# Swap by swap: a minibinder for a BrnT family toxin

The target, a BrnT family toxin from Betaproteobacteria: MSNLAKHGVDFVEVDDTFWSDPMALTVEDPDHYEQRFVSIAANGLGAILVVVYSYPDEETIRVISARRAGPLERRQYEAGR

The starting design, an 80-residue minibinder: SLEEELARGLEKIFRVFRKQARFIYRVKRRQVKKAYREAGIEISEEELERIVLEKMRERLEIQIERFLIPLEVREFHSRV

The site combined exposed hydrophobic side chains with acidic ones. The binder's first helix lay across the toxin's W19, Y55 and I61, with D16, E28, E58 and E59 around them. Its second helix met the toxin's D21 to L25 stretch and reached toward Y77.

Every structure and outcome here came from computer prediction, with nothing measured in a lab. Each candidate was compared with the reference, the best design up to that point.

## V16I + F17L

Predicted binding improved with V16I + F17L. In the first helix, V16 had touched the toxin's T26 and E28, whereas the larger isoleucine kept only T26. Position 17 made no lasting contact in either form. Elsewhere, binder R66 gained a hydrogen bond to the backbone of toxin M23, though the contacts offered no clear explanation overall. This candidate became the reference.

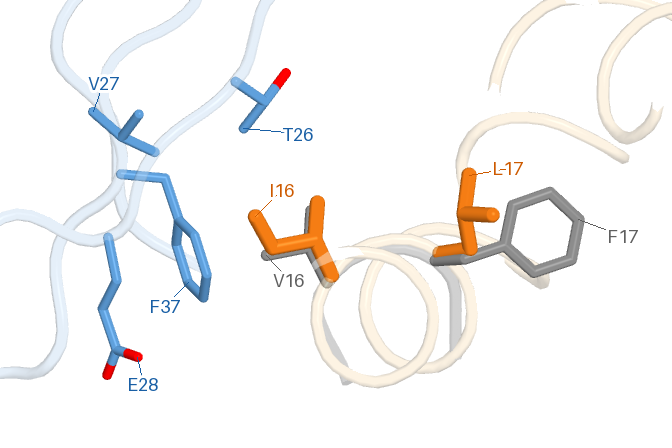
V16I + F17L beside toxin T26, V27, E28 and F37, with old side chains gray, new ones orange and toxin residues blue. Each close-up shows one of several predicted models, with close polar atoms joined by dashes; some don't hold up in repeat predictions, and the text doesn't count them.

## K19E + F23M + R59Y

The K19E + F23M + R59Y candidate underperformed in silico. Reversing the charge at binder position 19 kept toxin Y55 but lost F37. Methionine reached the same residues as F23, while the new tyrosine spread across toxin S20, D21 and P22. The binder shifted and its R26 lost a salt bridge, perhaps because extra negative charge suited this acidic site poorly.

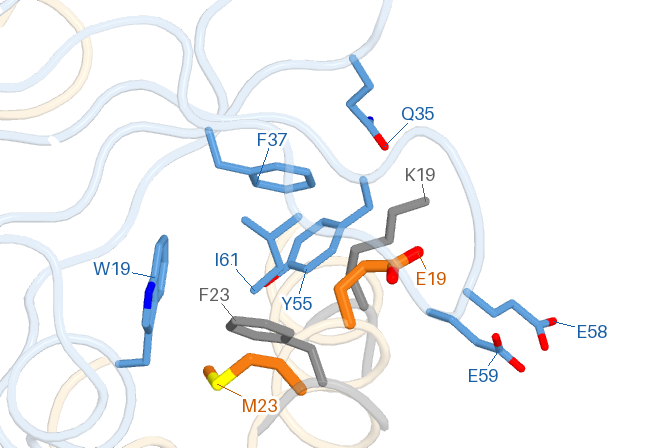
F23M and K19E with toxin W19, F37, Y55 and I61.

## I16A + R22N

Together, I16A + R22N had a strongly negative predicted effect. The binder could not be placed reliably, so its new contacts were unknown. I16 had rested on toxin T26, and R22 had formed a salt bridge with toxin E58. Shrinking one and neutralizing the other may have removed two supports at once.

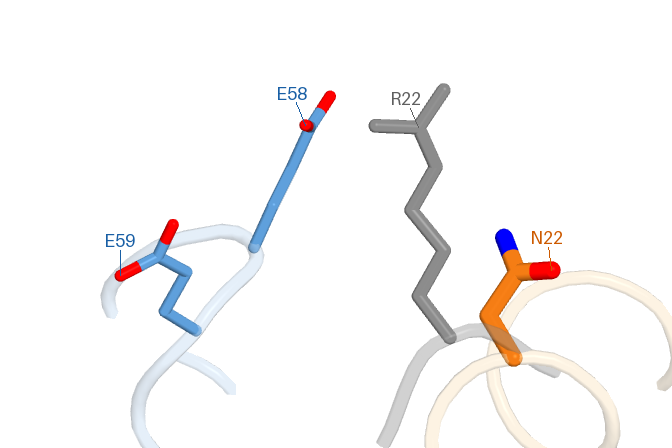
R22N near toxin E58 and E59.

## R26K

R26K was predicted to improve binding and was carried forward. Like arginine, this first-helix lysine lay against toxin E59 and formed a salt bridge with it. Nearby, binder I24 regained a contact with toxin W19. The slimmer side chain may have let the helix settle while preserving the charge pair.

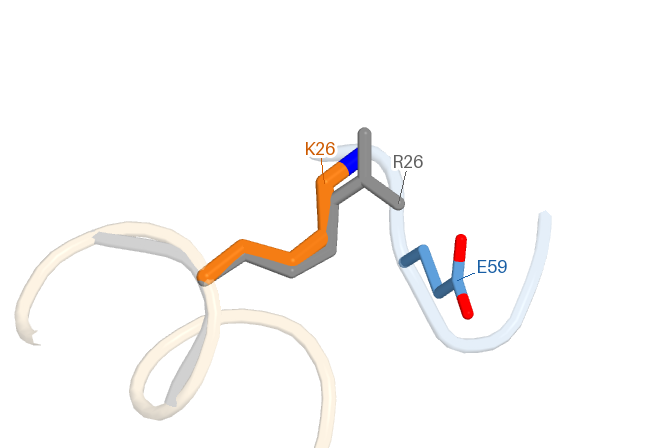
R26K beside toxin E59.

## K28H + F67Q + F76I

With K28H + F67Q + F76I, the candidate outperformed the reference in silico. Neither phenylalanine had engaged the toxin consistently. Now Q67, in the second helix, leaned on toxin L25 and hydrogen-bonded to the backbone of T26, while I76, in the tail, found the toxin's hydrophobic V38, I40 and V50. H28 only grazed toxin S20, where lysine had made a hydrogen bond. All three swaps were kept, their individual contributions unresolved.

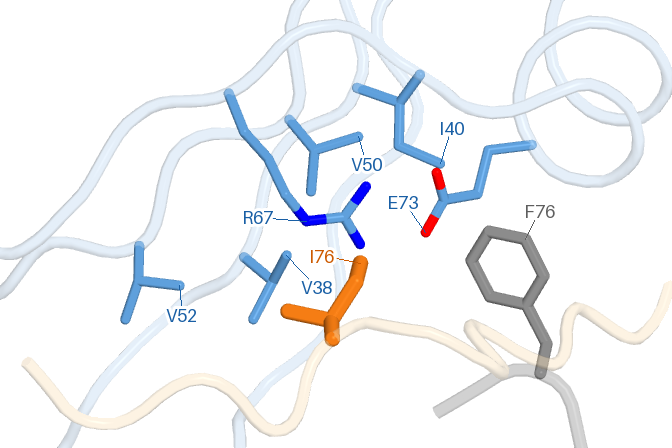
F76I near toxin V38, I40 and V50, with the old binder overlaid on the new pose.

## Q31L + Q63F

Predicted binding was weaker after Q31L + Q63F. Binder Q31 had hydrogen-bonded to toxin D16 and S20, and Q63 to the backbone of toxin P22 and A24. Leucine merely touched D16, and phenylalanine rested on toxin T26. Neither side chain could replace those bonds, which probably explained the decline.

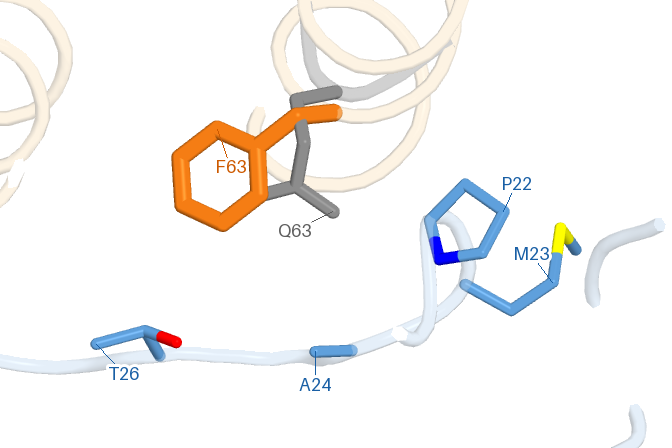
Q63F with toxin P22, M23, A24 and T26.

## F23L + Q31H + I62Y

F23L + Q31H + I62Y was predicted to impair binding severely, and no dependable placement emerged. In the reference, F23 had nestled among toxin W19, Y55, E59 and I61, Q31 had supplied hydrogen bonds, and I62 had touched toxin P22. A lost aromatic ring, altered bonding geometry or crowding by tyrosine could each have contributed.

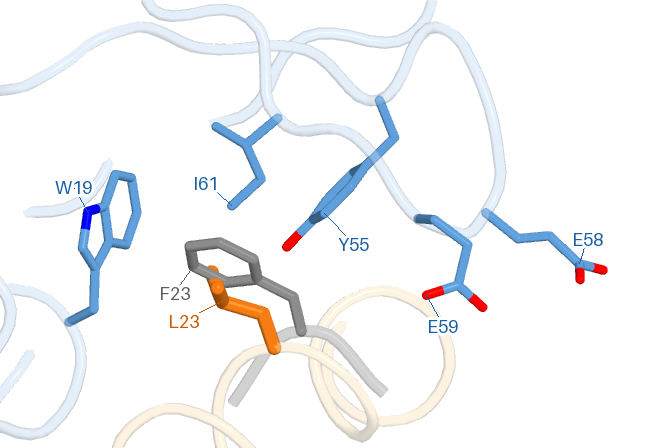
F23L among toxin W19, Y55, E58, E59 and I61.

## E75Q

E75Q left predicted binding essentially unchanged, and the reference stood. The tail glutamate had only brushed toxin R67, and glutamine found no regular partner, suggesting that this charge mattered little.

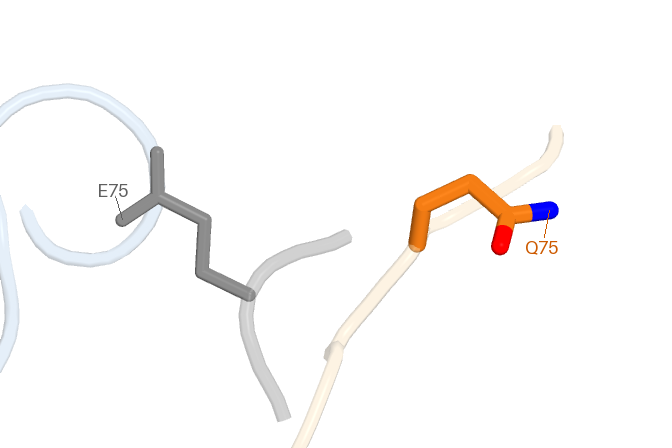
E75Q, with the old binder overlaid on the new pose and no toxin residue close enough to draw.

## R30Q + R66T + L71G

Predicted binding was sharply reduced by R30Q + R66T + L71G. Binder R66 had lain against toxin M23, L25 and Y77, hydrogen-bonding to the backbones of M23, Y77 and A79. The short threonine touched only toxin G80. Meanwhile, R30Q erased a salt bridge to toxin D16, and L71G gave up toxin L25 and V27. Losing the R66 network was a plausible cause, though it was not tested alone.

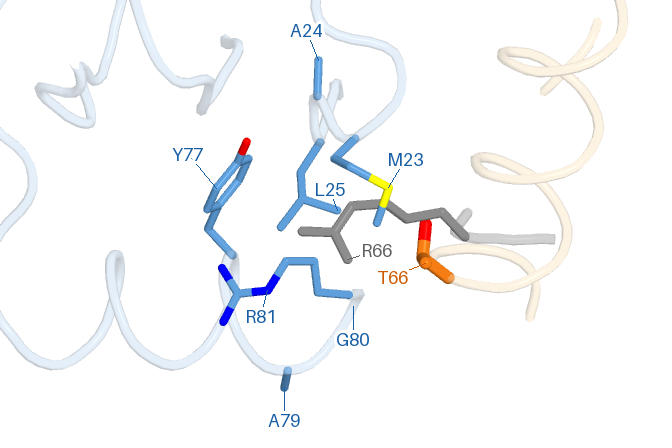
R66T with toxin M23, L25, Y77, A79 and G80.

## Q63Y

On its own, Q63Y made predicted binding much weaker. Tyrosine touched toxin A24 and hydrogen-bonded to T26, but glutamine's bonds to the P22 and A24 backbone disappeared. As with the earlier phenylalanine, a bulky ring seemed a poor substitute for an amide able to pair with exposed backbone.

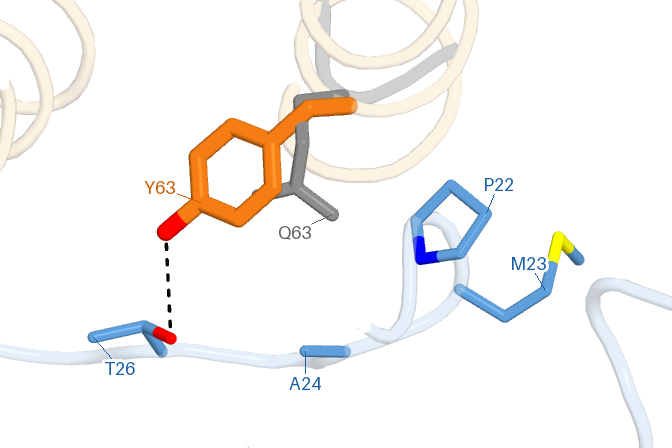
Q63Y beside toxin P22, M23, A24 and T26.

## I76F

The reversal I76F had a neutral predicted effect, so isoleucine stayed. Phenylalanine lost the contacts with toxin V38, I40 and V50 at no apparent cost. This suggested that the earlier three-swap gain owed more to F67Q or K28H.

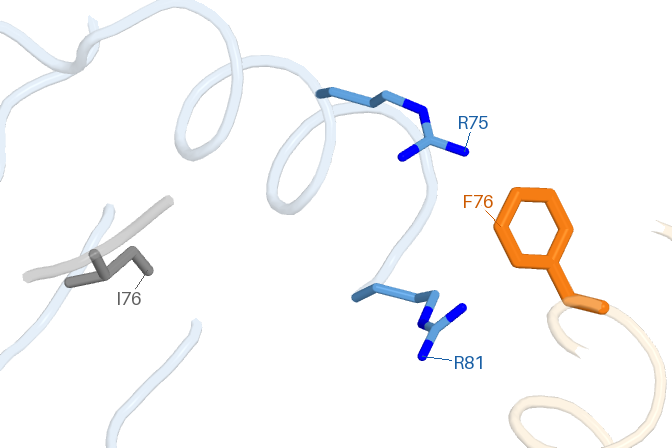
I76F near toxin R75 and R81, with the old binder overlaid on the new pose.

## R59Y

Tried alone, R59Y roughly matched the reference in silico and was not adopted. This second-helix arginine had touched toxin P22, and tyrosine added S20 and D21 without benefit. The earlier decline with K19E + F23M + R59Y therefore more likely arose in the first helix.

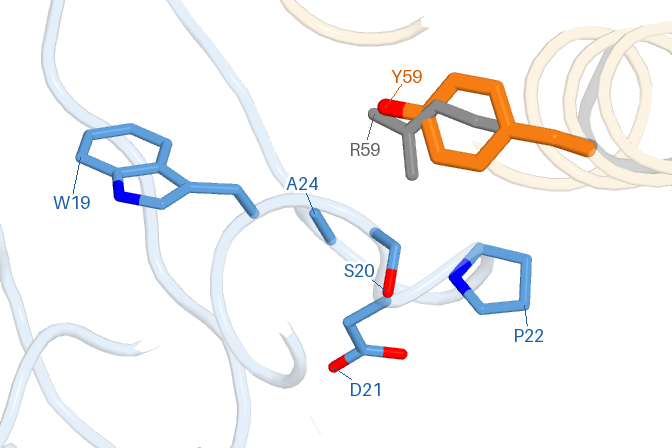
R59Y alongside toxin S20, D21 and P22.

## R59D + L71F

The predicted effect of R59D + L71F was negative. Both positions kept their toxin partners: P22 for aspartate, L25 and V27 for phenylalanine. However, binder Q63 lost its hydrogen bonds to the toxin backbone. That loss, or repulsion between the new aspartate and toxin D21, may have been responsible.

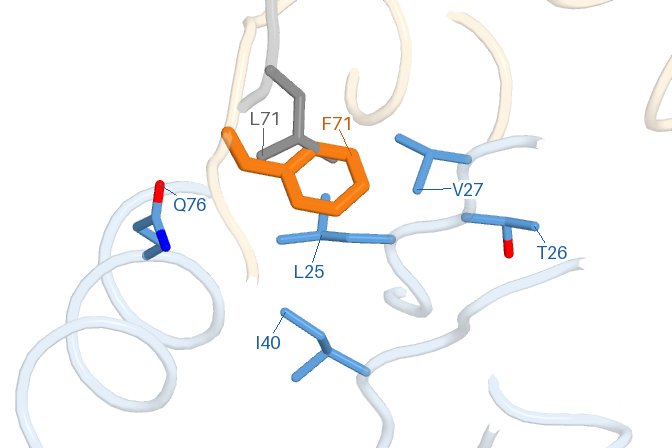
L71F with toxin L25, T26, V27, I40 and Q76.

## F23E + K26G + V27I

This candidate, F23E + K26G + V27I, underperformed by a wide margin in silico. Glutamate kept only toxin I61 of the ring's former partners and brought negative charge close to toxin D16. Glycine abandoned the salt bridge to toxin E59 and may have loosened the helix. Isoleucine retained valine's contacts and added toxin S20, making it the least likely culprit.

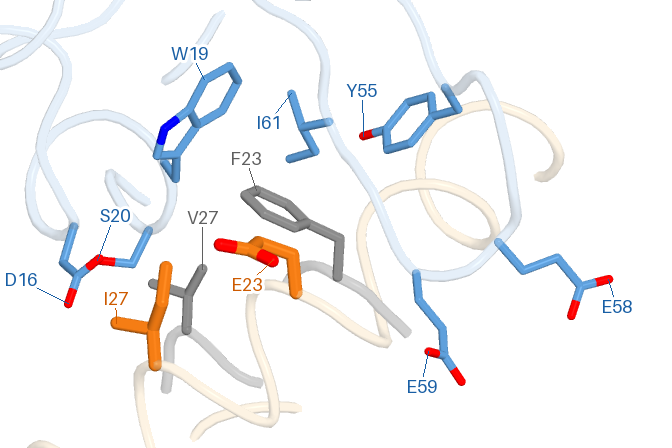
F23E and V27I with toxin D16, W19, S20, Y55 and I61.

## Q67H

Predicted binding held steady with Q67H, and glutamine remained in the reference. Histidine reproduced both the contact with toxin L25 and the hydrogen bond to the T26 backbone, so either polar side chain appeared adequate.

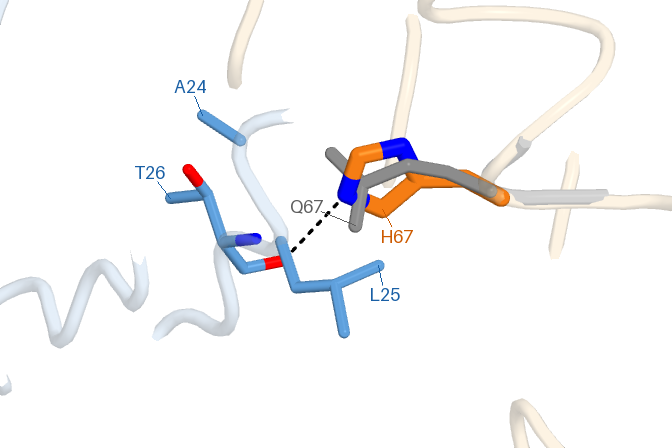
Q67H beside toxin A24, L25 and T26.

## R74H

R74H made no appreciable difference to predicted binding and was set aside. Neither residue at this tail position stayed in contact with the toxin.

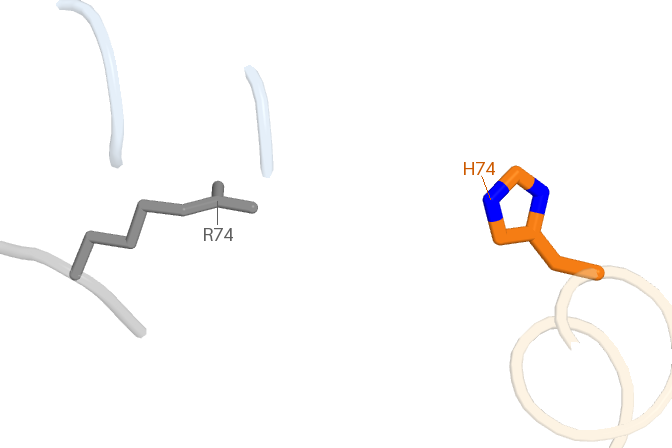
R74H, with the old binder overlaid on the new pose and no toxin residue within drawing range.

## L71K + I76R

After L71K + I76R, predicted binding was about the same, and the reference was retained. Leucine had covered toxin L25 and V27, and isoleucine toxin V38, I40 and V50. Their charged replacements held on to neither patch, implying that these tail contacts contributed little.

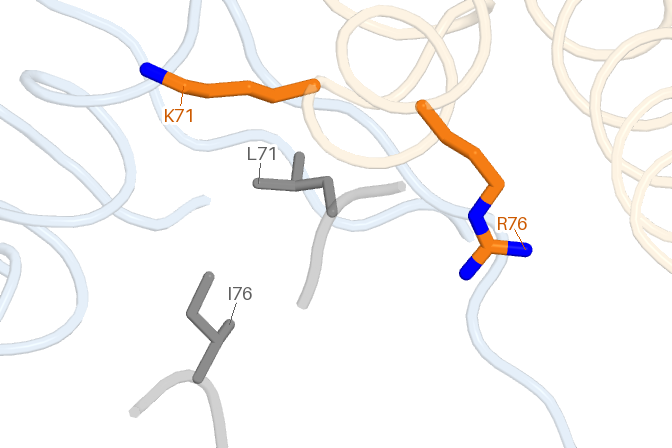
I76R and L71K, with the old binder overlaid on the new pose and no toxin residue near enough to show.

## The final design and what the toxin favored

The best design carried V16I + F17L + R26K + K28H + F67Q + F76I. Its predicted binding was far stronger than the starting design's, and its interface was modelled with confidence.

Its sequence: SLEEELARGLEKIFRILRKQARFIYKVHRRQVKKAYREAGIEISEEELERIVLEKMRERLEIQIERQLIPLEVREIHSRV

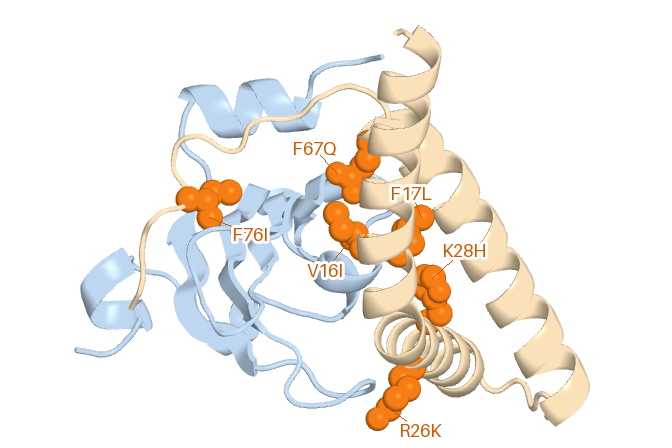
The final complex, with the toxin pale blue, the binder pale orange and side chains that differ from the start as orange spheres.

In the first helix, the predictions favored a hydrophobic center flanked by positive charge. Aromatic F23 sat among toxin W19, Y55 and I61, with binder I24 and V27 also covering W19. Binder R15, R22, K26 and R30 paired with toxin E28, E58, E59 and D16, respectively. Only the preference for lysine over arginine at 26 was isolated; the rest was inferred from contacts and combined swaps.

In the second helix, they favored side chains that hydrogen-bonded to the toxin's backbone: glutamine at 63 most clearly, probably a long arginine at 66, and glutamine or histidine at 67. Binder position 59 accepted tyrosine, and tail positions 71, 74, 75 and 76 tolerated change even when contacts vanished.

The predictions argued against aromatic rings at binder position 63. Less directly, they argued against acids at 19, 23 or 59, removing the ring at 23, and trading the basic residues at 22, 26, 30 or 66 for shorter, neutral ones.